A tryptophan set in a helix was the most distinctive residue at the chosen site on the target, a DUF2442 domain-containing protein from Clostridium. The rest of the site was mostly strand, mixing nonpolar side chains with lysines and acidic residues. The binder was a nanobody, numbered here sequentially along its chain. All structures and outcomes were computed, so they represent predictions rather than measured affinities.

Target sequence: MVKEVIPKDDYILQLKLNTKEKILFDVKPYLNIGDFIILKDLKEFENFIADEGGVCWNCGVSLSWDTILK

Starting nanobody: EVQLVESGGGLVEAGGSLRLSCVASGLTSSIKTMAWFRQVPGQEREFVSHIYWSSGSTYYADSVKGRFTISRDNAKNAMYLQMNELKPDDTAVYYCAAVEGRIIGVIEPEDVDFWGQGTQVTVSS

Structure prediction before any mutation:
Amino acid sequence: MVKEVIPKDDYILQLKLNTKEKILFDVKPYLNIGDFIILKDLKEFENFIADEGGVCWNCGVSLSWDTILK
Amino acid sequence: EVQLVESGGGLVEAGGSLRLSCVASGLTSSIKTMAWFRQVPGQEREFVSHIYWSSGSTYYADSVKGRFTISRDNAKNAMYLQMNELKPDDTAVYYCAAVEGRIIGVIEPEDVDFWGQGTQVTVSS
Repeated sequence: MVKEVIPKDDYILQLKLNTKEKILFDVKPYLNIGDFIILKDLKEFENFIADEGGVCWNCGVSLSWDTILK
Repeated sequence: EVQLVESGGGLVEAGGSLRLSCVASGLTSSIKTMAWFRQVPGQEREFVSHIYWSSGSTYYADSVKGRFTISRDNAKNAMYLQMNELKPDDTAVYYCAAVEGRIIGVIEPEDVDFWGQGTQVTVSS
């Protein structure tokens, strides 16, 4: 279960799990898909919330934990 | 250096209201979440509420939901806790806290990167 999300350089999300494991997830492959292009702006990339379902950016795009942790 | 200074604590009768303030200095762009905790002597610090600093999105412990409201003023680097319908069980030292990441759900004390000094809230019957 993801407990903490930290945005890093180069469109990377660092995830910390309940087990204290750290996972790096690269968002760059999504930046050419639909409204995800908005996230190329780093202010938009860093403007998100995270919950039990995944990451939801303020601009309206989201990725589920099933997608991120696949 | 991040420093957090709480104020607004005091003595209030049950059913009353108080507004706590936390003024932060030295906040860096790495601070993503601010929170309130409280502690009764002899017990562990208890999560009260948090707010995502950029979006303003909030999360509350069940025990305070509907009675407490967290808010922030990014221009003043300040966070607030409006406490309504106070109960004797709300008596505690209230701490401001800052966290570098986005925390999902309840924040555990060991996840906190910076703490304030605390402000006493006492609710009399």

In the starting model, the binder's CDR3 lay along the target strand from Lys3 to Val5, forming backbone hydrogen bonds through Gly101, Arg102, Ile104 and Val106. In CDR2, Tyr52 rested on target Ile49, and in CDR1, Lys32 met target Pro7. Each step mutated the baseline, the best design so far, and was compared with it.

The first step changed serine 54 to aspartate in CDR2 and isoleucine 104 to arginine in CDR3. Ser54 had grazed target Asn47, while Ile104 had nestled among target Val2, Lys3, Ala50, Asp51 and Trp65. The prediction was sharply reduced binding. No reliable pose emerged, and the baseline was kept. A charge may have suited the largely nonpolar surroundings of position 104 poorly, although the aspartate could also have contributed.

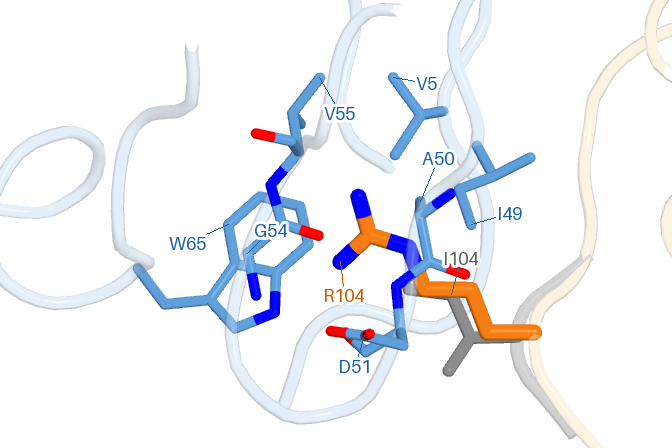
Isoleucine 104 to arginine, overlaid on the baseline pose near target Ala50, Asp51 and Trp65, with the old side chain gray, the new one orange and the target blue. These views use one predicted model apiece and draw its polar contacts as dashes; only those that persist from model to model count as bonds in the text.

The next step changed threonine 33 to serine in CDR1 and serine 57 to arginine in CDR2. Thr33 had made no lasting contact, and Ser57 had brushed target Ile49. Predicted binding went up, and both mutations entered the baseline. Arg57 lay against Ile49 and formed a salt bridge with target Asp51, while Ser33 stayed clear of the target. Binder Ser55 also settled on Ile49, and Gly101 lost its hydrogen bond. Arginine, a nonpolar stem with a charged tip, plausibly suited these neighbors, though its effect was not isolated.

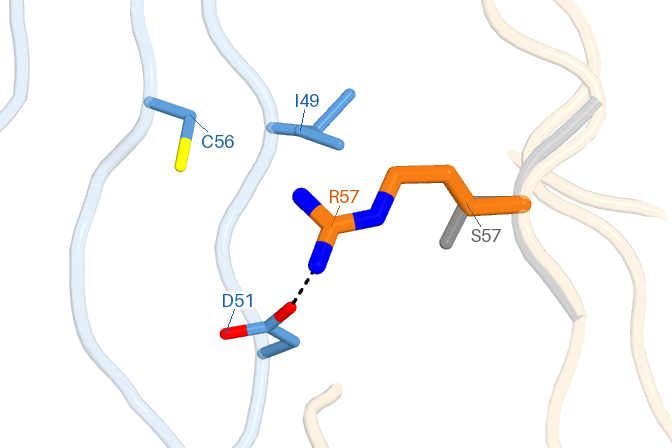
Serine 57 to arginine beside target Ile49 and Asp51, with the old binder overlaid on the new pose.

In CDR3, glutamate 100 to threonine was then paired with arginine 102 to tyrosine. Glu100 had no consistent target partner. Arg102 had leaned on target Phe48 and hydrogen-bonded to the backbone of Val5, Glu46 and Phe48. When the pair was modeled, the complex was strongly destabilized, and the baseline stood. Without a dependable pose, the loss could not be assigned to either mutation.

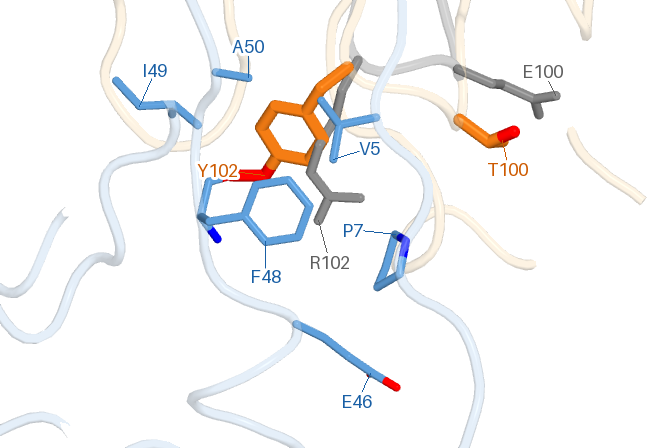
Arginine 102 to tyrosine and glutamate 100 to threonine, with target Val5, Pro7, Glu46 and Phe48.

Glutamate 100 to threonine was next combined with isoleucine 103 to proline. Glu100 had stood apart from the target, whereas Ile103 had rested against target Glu4. The calculation indicated far weaker binding, gave no trustworthy pose and left the baseline unchanged. The mutation shared with the previous step suggested that Glu100 might matter indirectly, perhaps by shaping the loop.

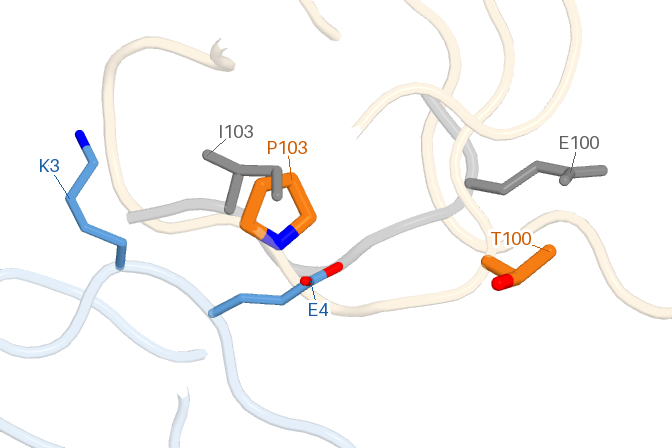
Isoleucine 103 to proline and glutamate 100 to threonine, with target Lys3 and Glu4.

Serine 55 to asparagine followed, together with isoleucine 103 to aspartate. The old residues had contacted target Ile49 and Glu4, respectively. Expected binding fell steeply, and neither mutation was kept. The model found no convincing placement for the binder. Repulsion between Asp103 and target Glu4 was one possible cause.

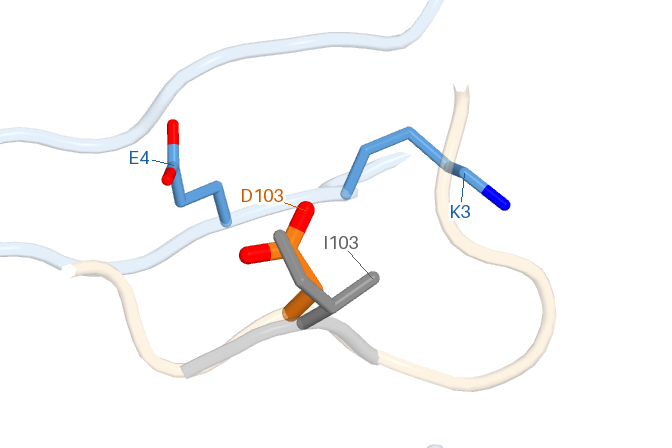
Isoleucine 103 to aspartate near target Lys3 and Glu4.

Within CDR2, the next step changed serine 54 to glutamate and tyrosine 59 to aspartate. Ser54 had skimmed target Ile49, and Tyr59 had lain against target Glu52. The modeled complex became much less stable, with no reliable pose, so the baseline remained. Added negative charge may have been unwelcome on a face already bearing target Asp51 and Glu52.

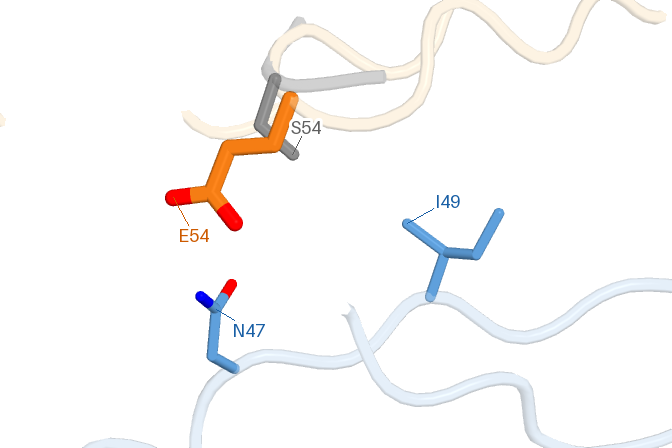
Serine 54 to glutamate, overlaid on the baseline pose near target Asn47 and Ile49.

Arginine 102 to tyrosine was then combined with isoleucine 103 to proline. Arg102 had engaged target Val5, Glu46 and Phe48, and Ile103 had covered Glu4. The forecast was greatly enhanced binding, and this variant became the baseline. Tyr102 kept the hydrogen bonds to Val5 and Glu46 and fitted its ring against Pro7 and Phe48, while Pro103 only grazed Lys3 and Glu4. Binder Lys32 and Glu110 gained salt bridges to target Glu46 and Lys20, respectively.

The ring probably suited its nonpolar neighbors, and proline may have stiffened the loop. Each mutation had fared badly alongside Thr100, so either that threonine had been harmful or these two needed each other.

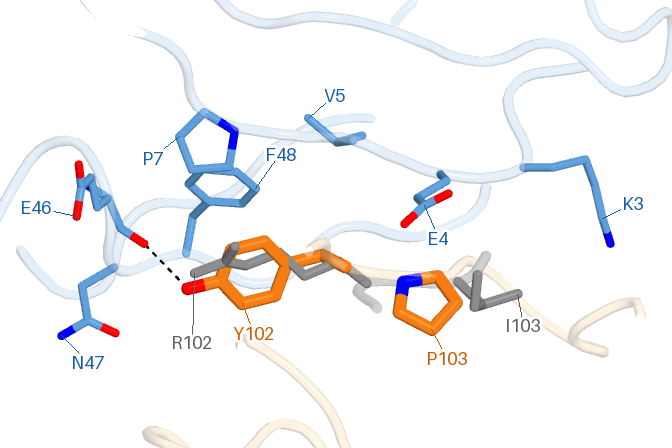
Arginine 102 to tyrosine and isoleucine 103 to proline, with target Glu4, Val5, Pro7, Glu46 and Phe48.

The following step changed isoleucine 104 to methionine and glycine 105 to glutamine. Ile104 had occupied the patch around target Trp65, and Gly105 had lightly touched Lys3. Binding was predicted to go down, and the baseline was retained. Met104 reached the same neighbors but lost a backbone hydrogen bond to Lys3. Gln105 added little, although binder Asp111 gained a salt bridge to Lys3. A more flexible side chain at 104, or the loss of glycine's backbone freedom, may have impaired the fit.

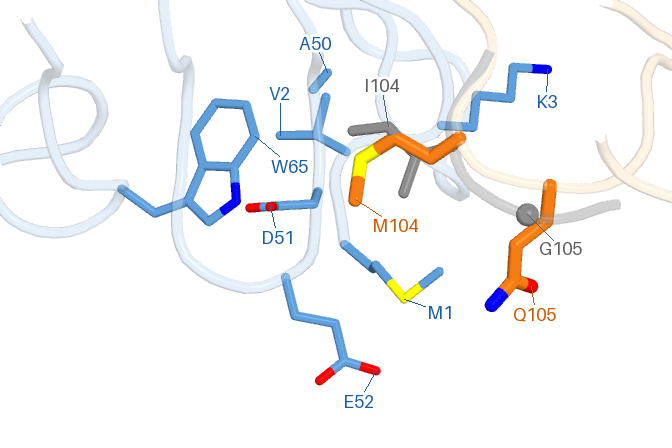
Isoleucine 104 to methionine and glycine 105 to glutamine, with target Val2, Lys3, Ala50 and Trp65.

Tyrosine 52 to glutamate came next, with glycine 105 to threonine. Tyr52 had covered target Ile49 and hydrogen-bonded to the Ala50 backbone, while Gly105 had brushed Lys3. In the model, the complex was severely destabilized, and the pair was discarded. Glu52 of the binder scarcely reached target Phe48 and Ile49, and Thr105 made no lasting contact. Binder Arg57 traded its Asp51 salt bridge for a hydrogen bond to Ala50. Losing the aromatic ring probably weakened the CDR2 contact, though Thr105 may also have disturbed CDR3.

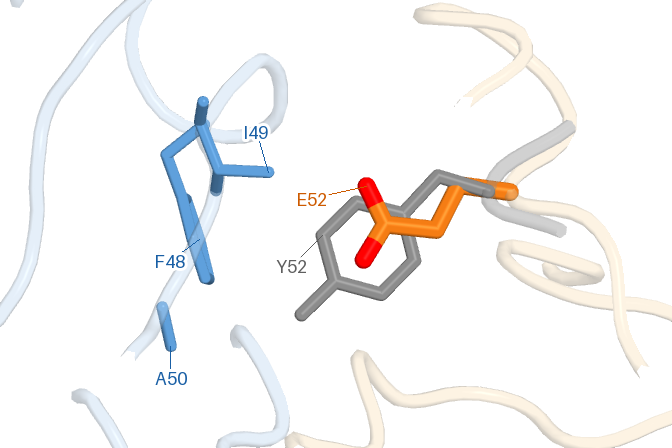
Tyrosine 52 to glutamate beside target Phe48, Ile49 and Ala50.

Another step changed arginine 57 to leucine and isoleucine 104 to arginine. Arg57 had contacted target Ile49 and Asp51, and Ile104 had filled the Trp65 patch. The computed result was reduced binding, so the baseline held. Leu57 still lay on Ile49 but could not form the salt bridge. Arg104 touched Ala50 and Trp65 and hydrogen-bonded to the backbone of Val2 and Asp51, but no longer packed against Val2, Lys3 or Asp51. The new polar contacts apparently did not repay the combined losses.

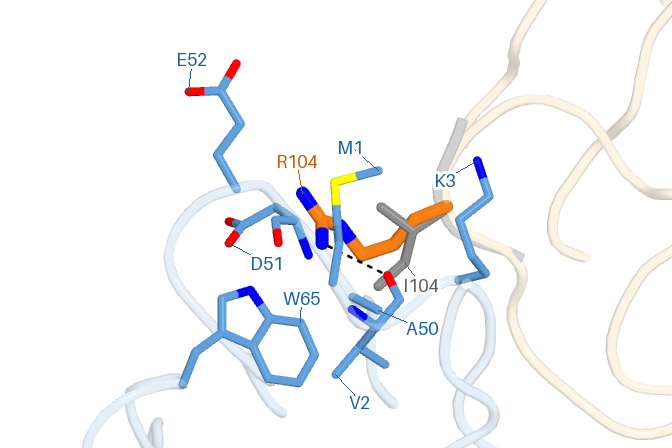
Isoleucine 104 to arginine among target Val2, Lys3, Ala50, Asp51 and Trp65.

Tyrosine 102 to aspartate was then tried with isoleucine 104 to valine. Tyr102 had rested on target Pro7 and Phe48, and Ile104 had spanned the patch from Val2 to Trp65. Predicted binding dropped drastically, no credible pose was found, and the baseline was unchanged. Both mutations removed nonpolar surface, and the aspartate might also have been repelled by target Glu46.

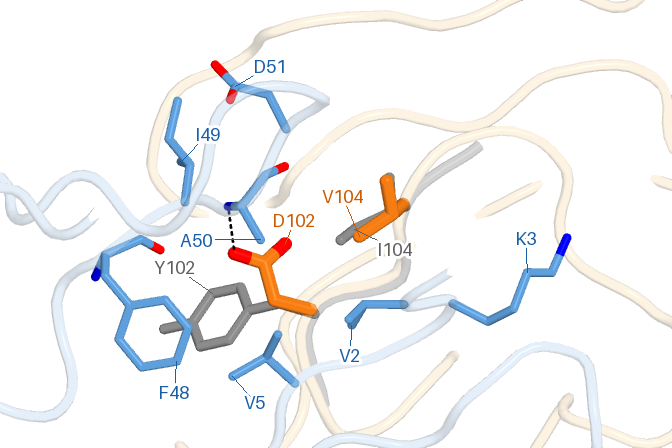
Isoleucine 104 to valine and tyrosine 102 to aspartate, with target Val2, Val5, Phe48 and Ala50.

The next step changed proline 103 to aspartate and isoleucine 104 to tryptophan. Pro103 had skimmed target Lys3 and Glu4, beside the contacts of Ile104 around Trp65. Modeling left the complex far less stable and without a dependable pose, so both were dropped. Tryptophan may have been too bulky, and aspartate again risked repulsion from Glu4.

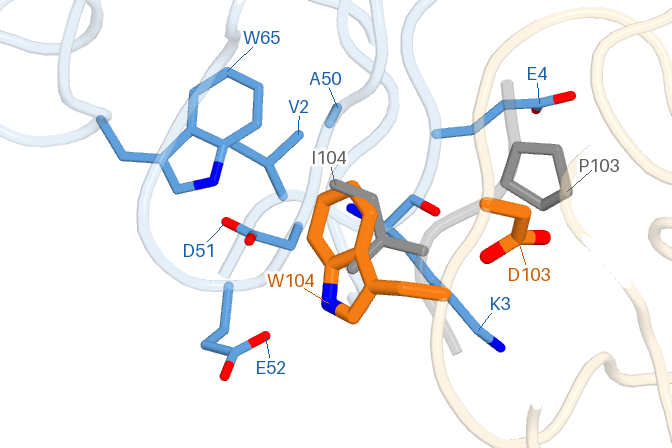
Isoleucine 104 to tryptophan and proline 103 to aspartate, with target Lys3, Glu4, Ala50 and Trp65.

Tyrosine 52 to phenylalanine was paired with tyrosine 102 to tryptophan. Besides their ring contacts, the tyrosines had hydrogen-bonded to the backbone of target Ala50 and Glu46, respectively. The prediction was much weaker binding, with no reliable pose, and the baseline stayed. Both replacements were aromatic but lacked the hydroxyl, suggesting that hydrogen bonding or exact ring size mattered at one or both positions.

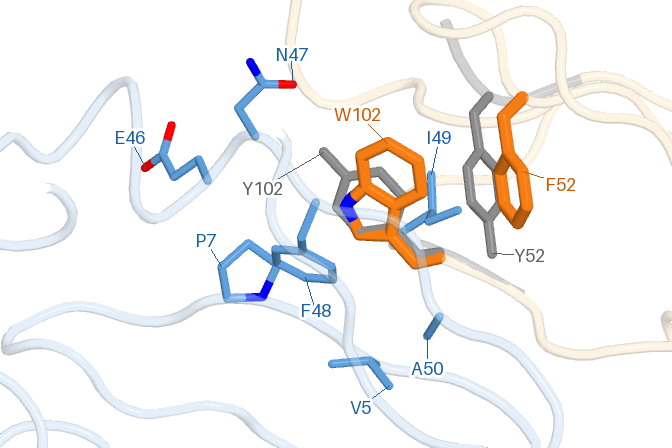
Tyrosine 102 to tryptophan and tyrosine 52 to phenylalanine, with target Pro7, Glu46, Phe48, Ile49 and Ala50.

Valine 99 to arginine, in CDR3, followed with isoleucine 104 to valine. Val99 had grazed target Glu4, and Ile104 had reached Trp65. Computed binding declined sharply, and neither mutation was carried forward. Arg99 formed a salt bridge with Glu4, while Val104 kept most of its neighbors but fell short of Trp65. That missing contact was a plausible cause, although the arginine could have carried its own cost.

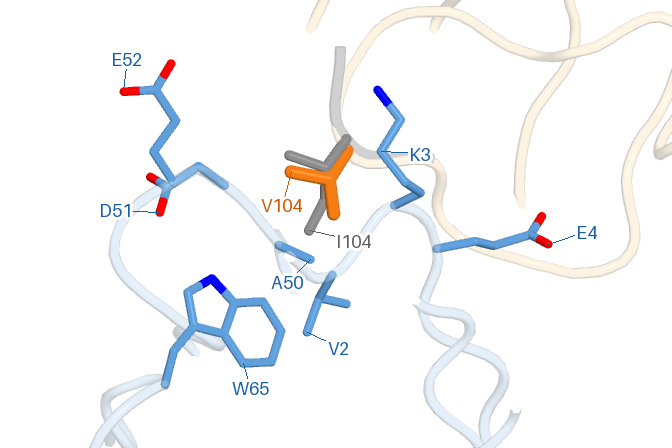
Isoleucine 104 to valine near target Val2, Lys3, Ala50 and Trp65.

The next step changed valine 99 to isoleucine and aspartate 111 to asparagine, both in CDR3. Val99 had brushed target Glu4, and Asp111 had formed salt bridges with target Lys16 and Lys20. The modeled complex was essentially unaffected, and the baseline was kept. Both new residues merely skimmed Glu4. The lost salt bridges had perhaps contributed little, as is common when charges are exposed to water.

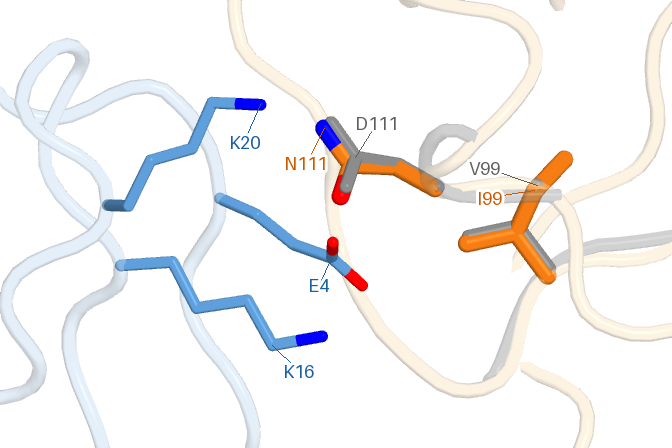
Aspartate 111 to asparagine and valine 99 to isoleucine, with target Glu4, Lys16 and Lys20.

Serine 33 to isoleucine was then combined with proline 103 to tyrosine. Ser33 had made no regular contact, and Pro103 had lightly touched target Lys3 and Glu4. The calculation pointed to greatly reduced binding, gave no convincing pose and left the baseline in place. These sparse contacts did not explain the loss, though altered loop shape was possible.

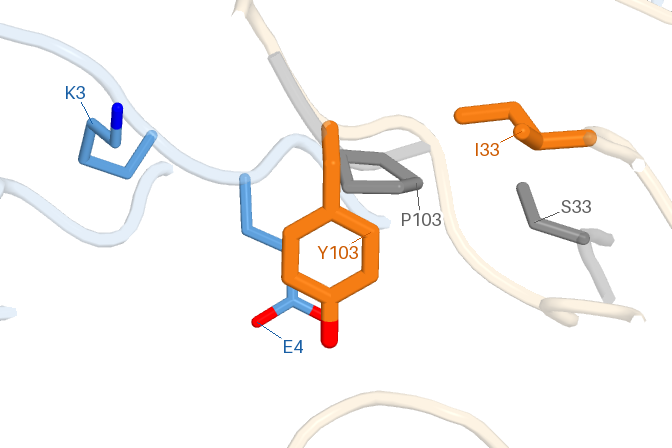
Proline 103 to tyrosine and serine 33 to isoleucine, with target Lys3 and Glu4.

The best design overall therefore carried threonine 33 to serine, serine 57 to arginine, arginine 102 to tyrosine and isoleucine 103 to proline. Its interface was confidently modeled, and it was predicted to bind far better than the starting nanobody.

Final nanobody: EVQLVESGGGLVEAGGSLRLSCVASGLTSSIKSMAWFRQVPGQEREFVSHIYWSSGRTYYADSVKGRFTISRDNAKNAMYLQMNELKPDDTAVYYCAAVEGYPIGVIEPEDVDFWGQGTQVTVSS

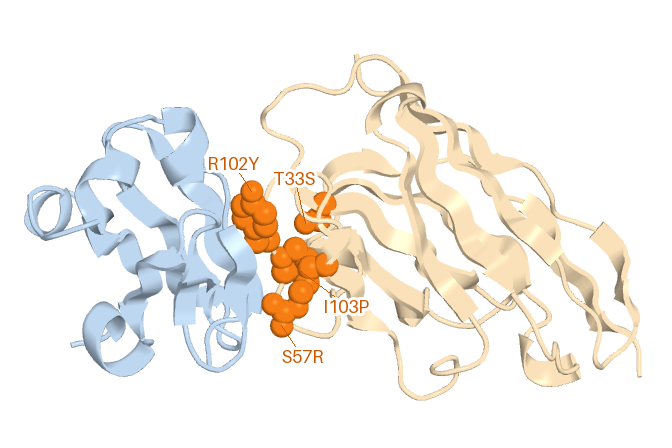
The whole final complex, with the target pale blue, the binder pale orange and the side chains that differ from the start as orange spheres.

Taken together, the predictions favored a CDR3 that paired its backbone with target Lys3 and Val5. They preferred isoleucine at binder position 104, nonpolar and long enough to reach Trp65, and tyrosine at 102, against Pro7 and Phe48, accompanied by proline at 103. In CDR2 they favored Tyr52 and Arg57, which both lay on target Ile49 while supplying a hydrogen bond to Ala50 and a salt bridge to Asp51, respectively. Binder Lys32 and Glu110 added salt bridges to target Glu46 and Lys20, whereas those of Asp111 appeared dispensable.

The predictions disfavored variants that put acidic residues at binder positions 52, 54, 59, 102 or 103, replaced Glu100 or Gly105, or changed the size or polarity of Ile104. Because mutations always came in pairs, these preferences remained inferences about each individual position.